The target is a methylated-DNA-protein-cysteine methyltransferase-like protein. Its binding site combines helices bearing aromatic and basic side chains with neighbouring loops that mix hydrophobic, polar and charged residues.

Target sequence: MSESSAPDPRRQALFQALAAIPPGRVVSYGQLAELAGLGRGARWAGWMLGRLPKGSTLPWHRVIAADGRPSLTRDSPSGREQRERLRAEGVMLHEDRVDMRRYRWNPAEGVE

The starting design is a helical minibinder of 77 residues: SEEKRELMRVLRKFLRDLKTDPDPDAAAEAIFFILGKLMNAGVDKSDIIDAIRIYKAKDAKNASKYQEMIDFLKEHQ

Computed backbone of the complex, before any changes:
């Protein structure tokens, strides 16, 4: 697989939106895509987050499914890491779900 | 490698659970993250597609979601 690329503006926009999520808040994959100006790109957003290299400083742990489920199983190393980082930021899980009504970031409401 | 096997185990668990999941759209979103991680770890795309086809054959209700995953893998690197 050869390195071919012009920068992909969609990838850049997604990672800028990702970097903007504050600690203690989460977004869904669909919300991340919308924040990046990508419309209904939840599946592509999930895919791109999975493609982040190990050791990335981007806050992928703050992105979860719309029903509050974390991205990986709790018995996997990355799934434990995601849950630990969320808890360290004050995001509580109940029955392995994040309460999206409480913890979802809503930058539009805070901009007025 | 051990990482590849662990990620495939995670994928198979999410695929297996999709059939009875009360919110299969949300479940599918999480699966796309797992697909990205599998590709980043260097798992052979054909092995991922084969696994998805096994669960698609068992779950007609979600057939389009499984097919979307397969089509997405064929279109992306």

All structures and shifts in binding described here come from computation, and none has been checked by experiment. Changes are always made to the binder, and target residues are identified as such.

## Variant 1

Q: What does Phe33Val + Leu73Arg do to the starting design?

A: Predicted affinity is much lower, and the start remains the current lead. Phe33, on binder helix 2, nestles among target Tyr29, Leu49, Gly50, Trp60, Ser71 and Leu72, whereas valine reaches only target Tyr29 and Gly46. On helix 4, Arg73 meets target Trp47 as leucine does. The missing ring is a likely cause, though the new charge may contribute.

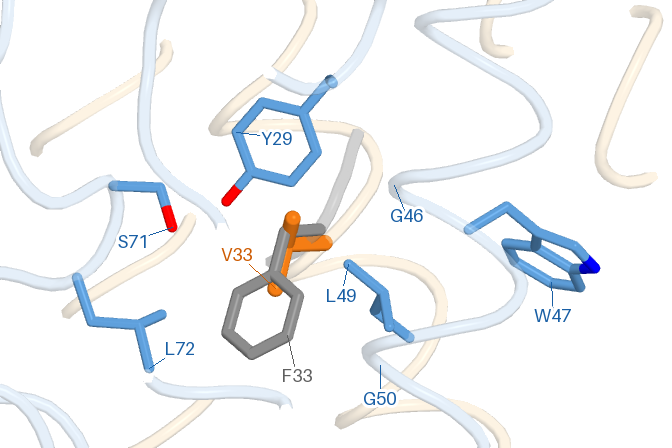
Phe33Val near target Tyr29, Gly46 and Leu72, with the old side chain gray, the new one orange and target residues blue. Each close-up shows one of several predicted models, with close polar atoms joined by dashes; the text counts only contacts that most of the models share.

## Variant 2

Q: How does Phe33Ala + His76Asn fare?

A: It is expected to hurt, and is dropped. Alanine also reaches only target Tyr29 and Gly46, while position 76, in the binder's tail, stays against target Trp47. The penalty is milder than in variant 1, but the different partner changes prevent a direct comparison of alanine and valine.

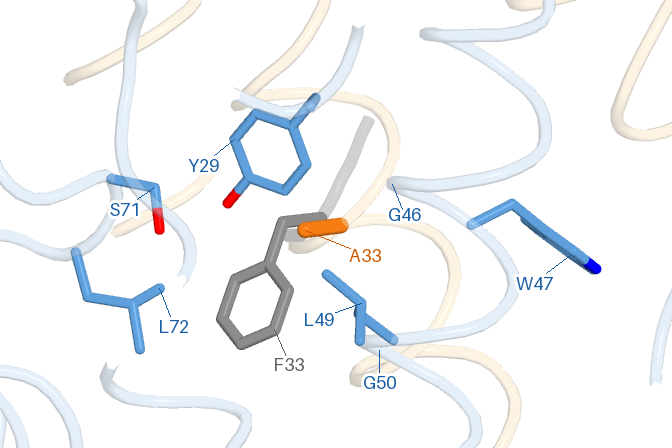
Phe33Ala beside target Tyr29, Gly46 and Leu72.

## Variant 3

Q: What follows from Ala28Val, on helix 2?

A: Predicted affinity is higher, making this the current lead. Alanine has no lasting contact, but valine rests against target Arg43. Its extra methyl groups probably cover part of that arginine's hydrocarbon stem.

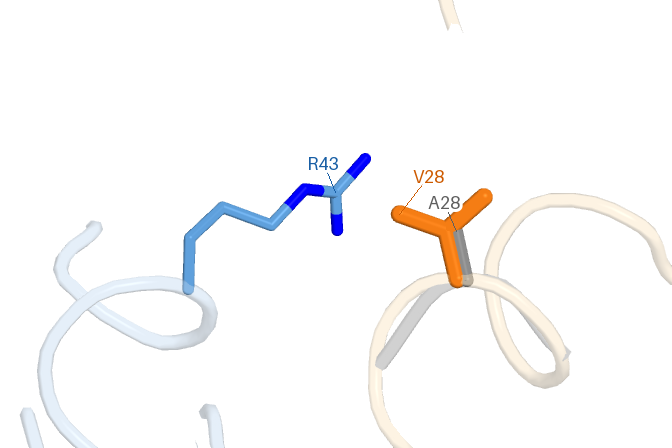
Ala28Val next to target Arg43.

## Variant 4

Q: Does Phe14Met, on helix 1, make a difference?

A: It is predicted to be tolerated, without a gain, so Phe14 stays. The ring lies against target Thr73, whereas methionine only grazes target Ser71. That ring contact apparently contributes little.

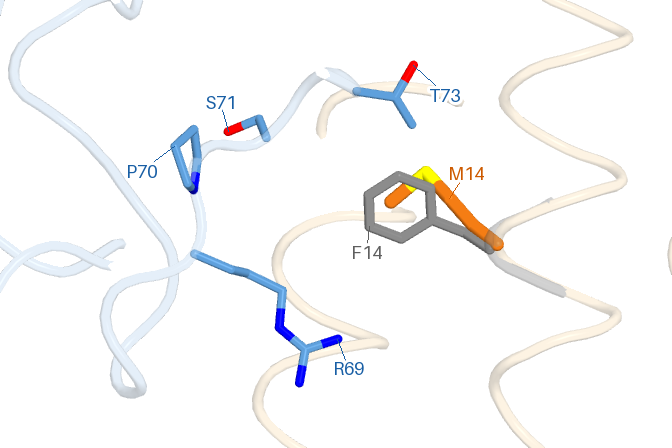
Phe14Met near target Ser71 and Thr73.

## Variant 5

Q: What is the effect of Ala30Asn, on helix 2?

A: It is predicted to be advantageous, and joins Val28 in the current lead. Alanine only brushes target Arg69 and Ser71. Asparagine settles against target Ser71 and hydrogen-bonds to target Tyr29 and the backbone of target Pro70, suggesting that its amide fits polar groups alanine cannot satisfy. Elsewhere, binder Phe14 gains contact with target Leu72, and binder Glu6 leaves target Ser76.

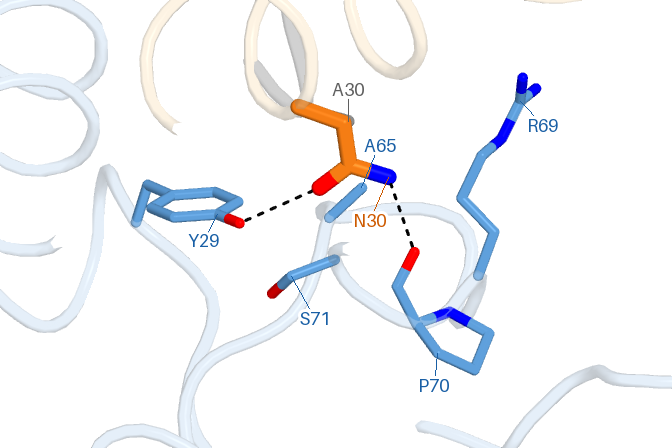
Ala30Asn with target Tyr29, Pro70 and Ser71.

## Variant 6

Q: How does Asn30Gln + Gly36Tyr compare with the current lead?

A: Predicted affinity is far lower, and neither change is kept. No reliable bound arrangement emerges, so only the old contacts offer clues. Glutamine may be too long for the hydrogen bonds of Asn30, and tyrosine may not fit where Gly36, on helix 2, skims target Trp47, Gly50 and Arg51.

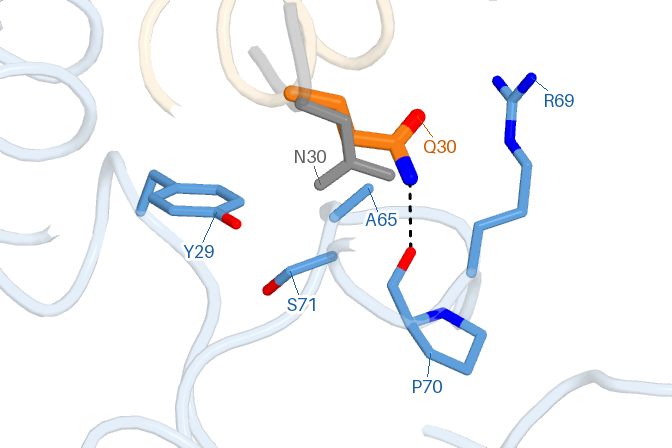
Asn30Gln with target Tyr29, Pro70 and Ser71.

## Variant 7

Q: What happens with Phe33Thr + Gly36Asn?

A: The pair is predicted to be severely damaging, and is set aside. The binder's placement is again uncertain. Threonine removes a broadly contacting ring, and asparagine adds bulk close to the target, so either could be responsible.

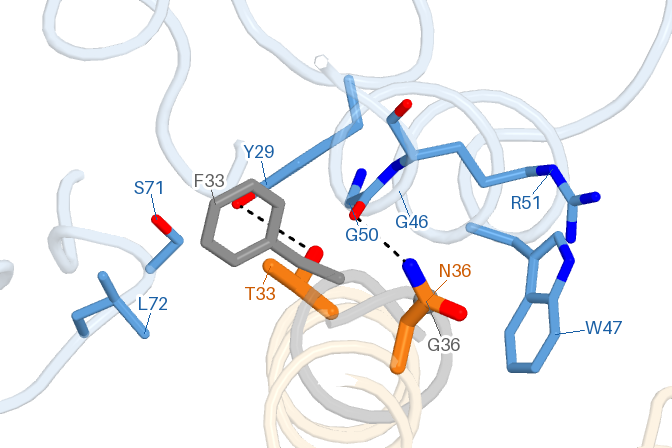
Phe33Thr + Gly36Asn near target Tyr29, Trp47, Gly50 and Leu72.

## Variant 8

Q: What does Gly36Trp do by itself?

A: It is expected to hurt greatly, so glycine stays. This change alone leaves no dependable model of the complex. Having no side chain probably lets Gly36 bring helix 2 close to target Trp47, Gly50 and Arg51, and crowding here could also account for variants 6 and 7.

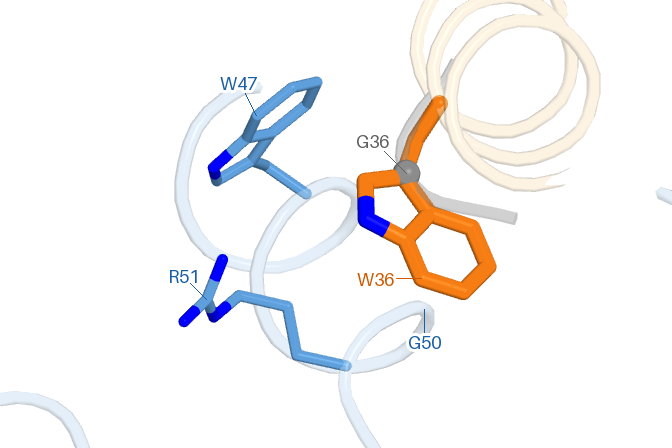
Gly36Trp facing target Trp47, Gly50 and Arg51.

## Variant 9

Q: Does Arg9Lys, on helix 1, shift the prediction?

A: Predicted affinity is about the same, and Arg9 is retained. Arginine forms a salt bridge with target Asp75, while lysine finds no stable partner. The bridge therefore seems dispensable.

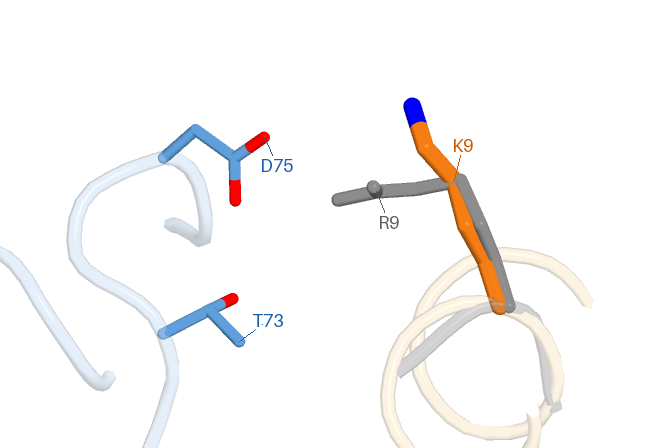
Arg9Lys near target Thr73 and Asp75.

## Variant 10

Q: What comes of adding a hydroxyl through Phe33Tyr?

A: It is predicted to be tolerated, but does not replace the current lead. Tyrosine keeps the ring's neighbours except target Trp60, and binder Lys37 loses its backbone hydrogen bond to target Gly50. Retaining an aromatic ring appears to preserve enough of the fit.

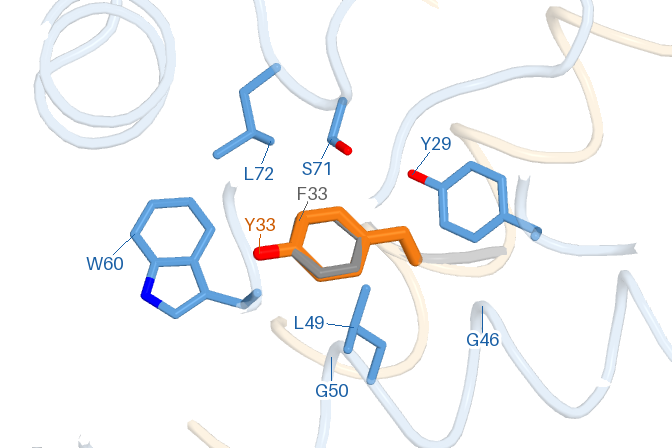
Phe33Tyr among target Tyr29, Gly50, Trp60 and Leu72.

## Variant 11

Q: How does the design respond to Ala26Ile, on helix 2?

A: Predicted affinity is essentially unchanged, so alanine remains. Isoleucine keeps the contact with target Asp67 and adds target Ala66, while binder Phe14 picks up target Ser71. Additional contact does not always improve a design.

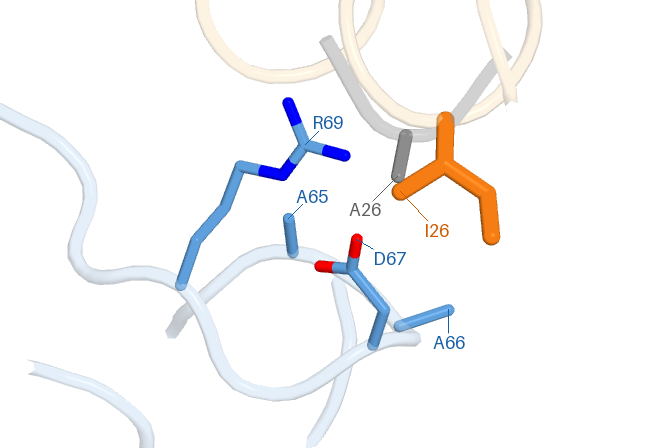
Ala26Ile beside target Ala66 and Asp67.

## Variant 12

Q: Where does Glu29Ile + Met39Trp, both on helix 2, leave the design?

A: The pair is predicted to be tolerated, and is not carried forward. Isoleucine gives up a hydrogen bond to the backbone of target Ala66, but touches target Ala42 and Arg43 as well as Tyr29. Tryptophan, like methionine, meets target Trp47 and Arg51. Losses elsewhere may offset any gain: binder Lys13 and Val28 lose their packing, and Asn30 its hydrogen bond to target Tyr29.

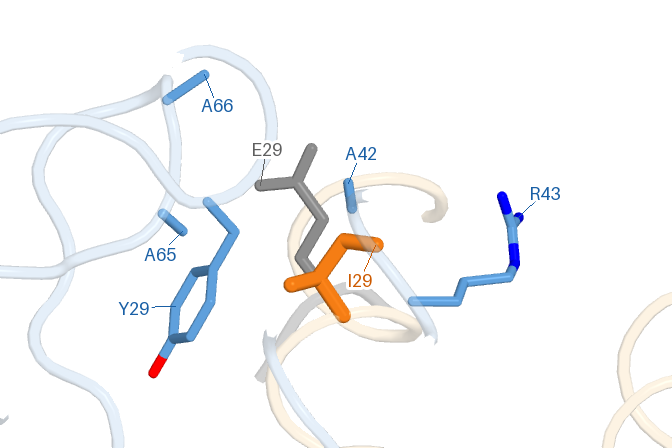
Glu29Ile with target Tyr29, Ala42, Arg43 and Ala66.

## Variant 13

Q: What results from Phe32Leu + Phe72Leu?

A: Predicted affinity is much lower, so both rings stay. Position 32, on helix 2, still touches target Arg43, while position 72, on helix 4, keeps target Trp47 but loses target Trp44. Binder Val28, Phe33 and Ile34 also part from target Arg43, Gly46 and Leu72, respectively, suggesting that helix 2 sits less snugly.

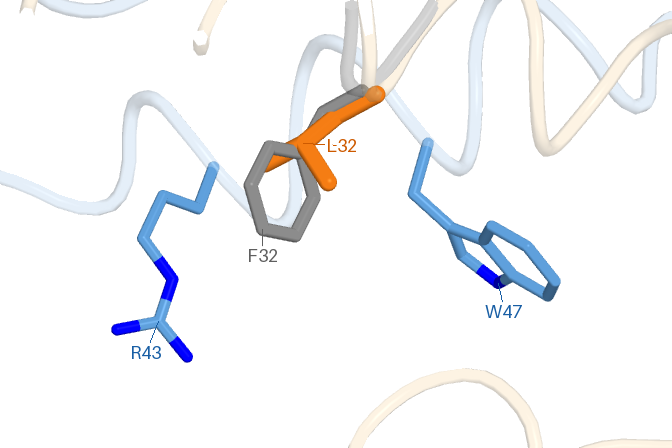
Phe32Leu near target Arg43 and Trp47.

## Variant 14

Q: Does Gln77Ser, at the binder's C-terminus, matter?

A: It is expected neither to help nor to hurt, and is not adopted. Both residues hydrogen-bond to target Arg51 through their own backbone, which probably makes the side chain unimportant.

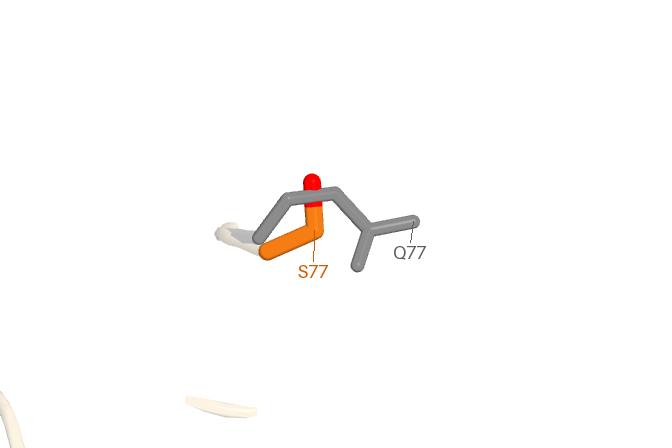
Gln77Ser, with no target residue near enough to appear.

## Variant 15

Q: What does Phe14His bring?

A: Predicted affinity stays level, and the current lead stands. Histidine preserves packing with target Leu72 and Thr73 and adds a hydrogen bond to the latter's backbone. The cost of taking a polar ring out of water may cancel that benefit.

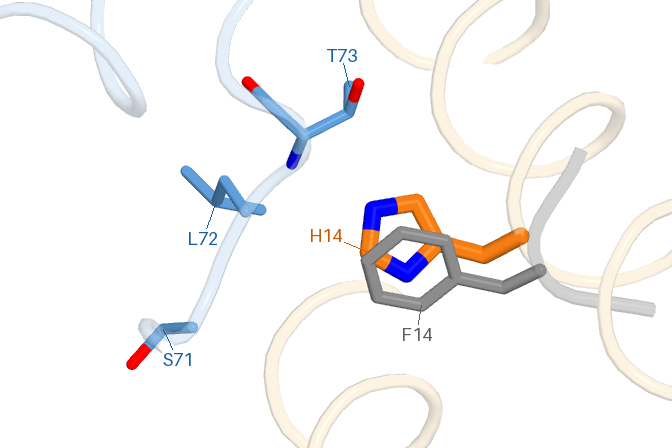
Phe14His alongside target Ser71, Leu72 and Thr73.

## Variant 16

Q: How does Phe32Thr fare alone?

A: It is predicted to be strongly damaging, and is discarded. Threonine still touches target Arg43 and adds target Trp47, while binder Phe72 shifts from target Trp44 to Arg43. These contacts do not readily explain so large a loss. One possibility is a cation–π attraction between Phe32 and target Arg43, which neither threonine nor leucine can provide.

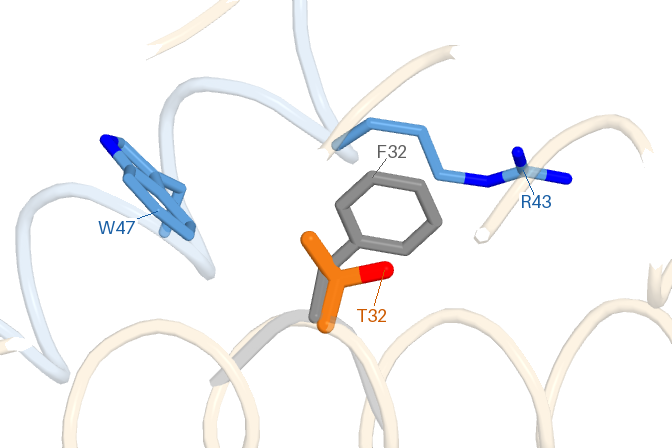
Phe32Thr near target Arg43 and Trp47.

## Variant 17

Q: What about Glu68Asp + Phe72Gln, on helix 4?

A: The pair is predicted to be tolerated, leaving the current lead in place. Aspartate maintains the salt bridge to target Arg43, and glutamine keeps target Trp47 while losing target Trp44. The Phe72 ring thus looks replaceable, which points toward Phe32Leu as the larger problem in variant 13.

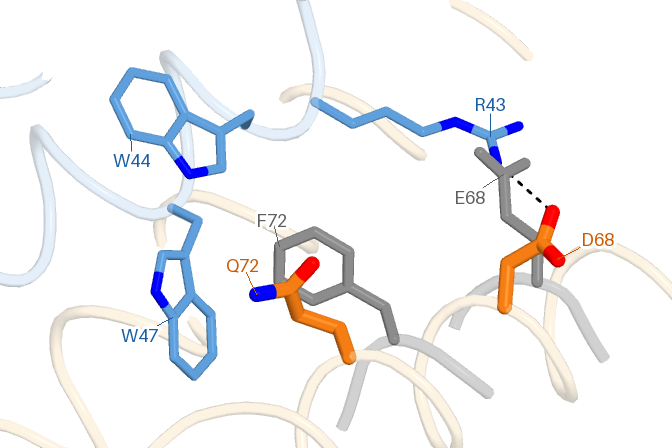
Glu68Asp + Phe72Gln with target Arg43, Trp44 and Trp47.

## Variant 18

Q: What is the effect of Glu29Asn + Met39Arg?

A: The pair is expected to help, and enters the current lead. Asparagine stays against target Tyr29 and exchanges the hydrogen bond to target Ala66 for one to target Arg43, which also gains a bond to the backbone of binder Asp25. Arginine preserves methionine's contacts with target Trp47 and Arg51. The new bonds may explain the gain, but neither change is tested alone.

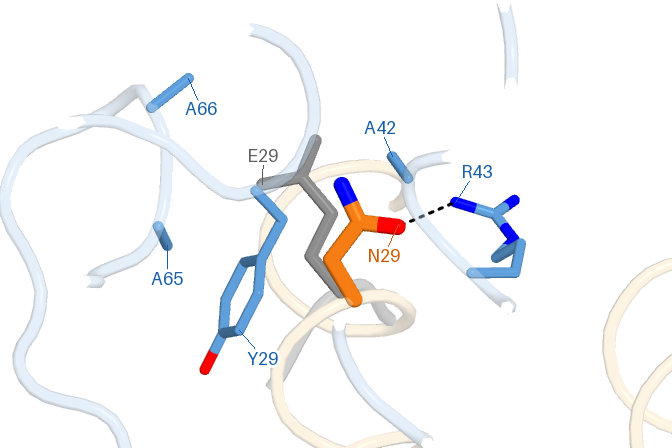
Glu29Asn with target Tyr29, Arg43 and Ala66.

## The resulting design

The best design carries Ala28Val + Glu29Asn + Ala30Asn + Met39Arg, and its predicted affinity is far higher than that of the start.

Its sequence: SEEKRELMRVLRKFLRDLKTDPDPDAAVNNIFFILGKLRNAGVDKSDIIDAIRIYKAKDAKNASKYQEMIDFLKEHQ

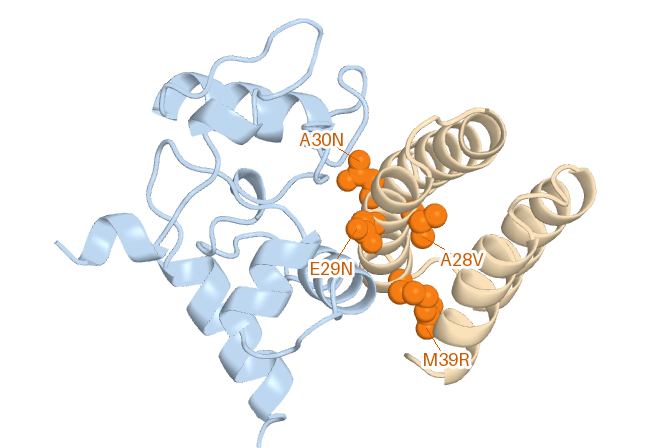
The whole final complex, with the target pale blue, the binder pale orange and side chains that differ from the start as orange spheres.

## What this target wants

The predictions favor an interface carried by binder helix 2, with phenylalanine at 32 against target Arg43, phenylalanine or tyrosine at 33 between target Tyr29 and Leu72, and glycine at 36. Around these, they favor valine at 28 for packing and asparagine at 30 for hydrogen bonds, along with asparagine at 29 paired with arginine at 39.

Binder positions 9, 14, 26, 68, 72 and 77 accept the alternatives tried with little predicted effect. The changes to avoid are those that replace the ring at 32 or 33 with a smaller, nonaromatic side chain, or that add bulk at 36.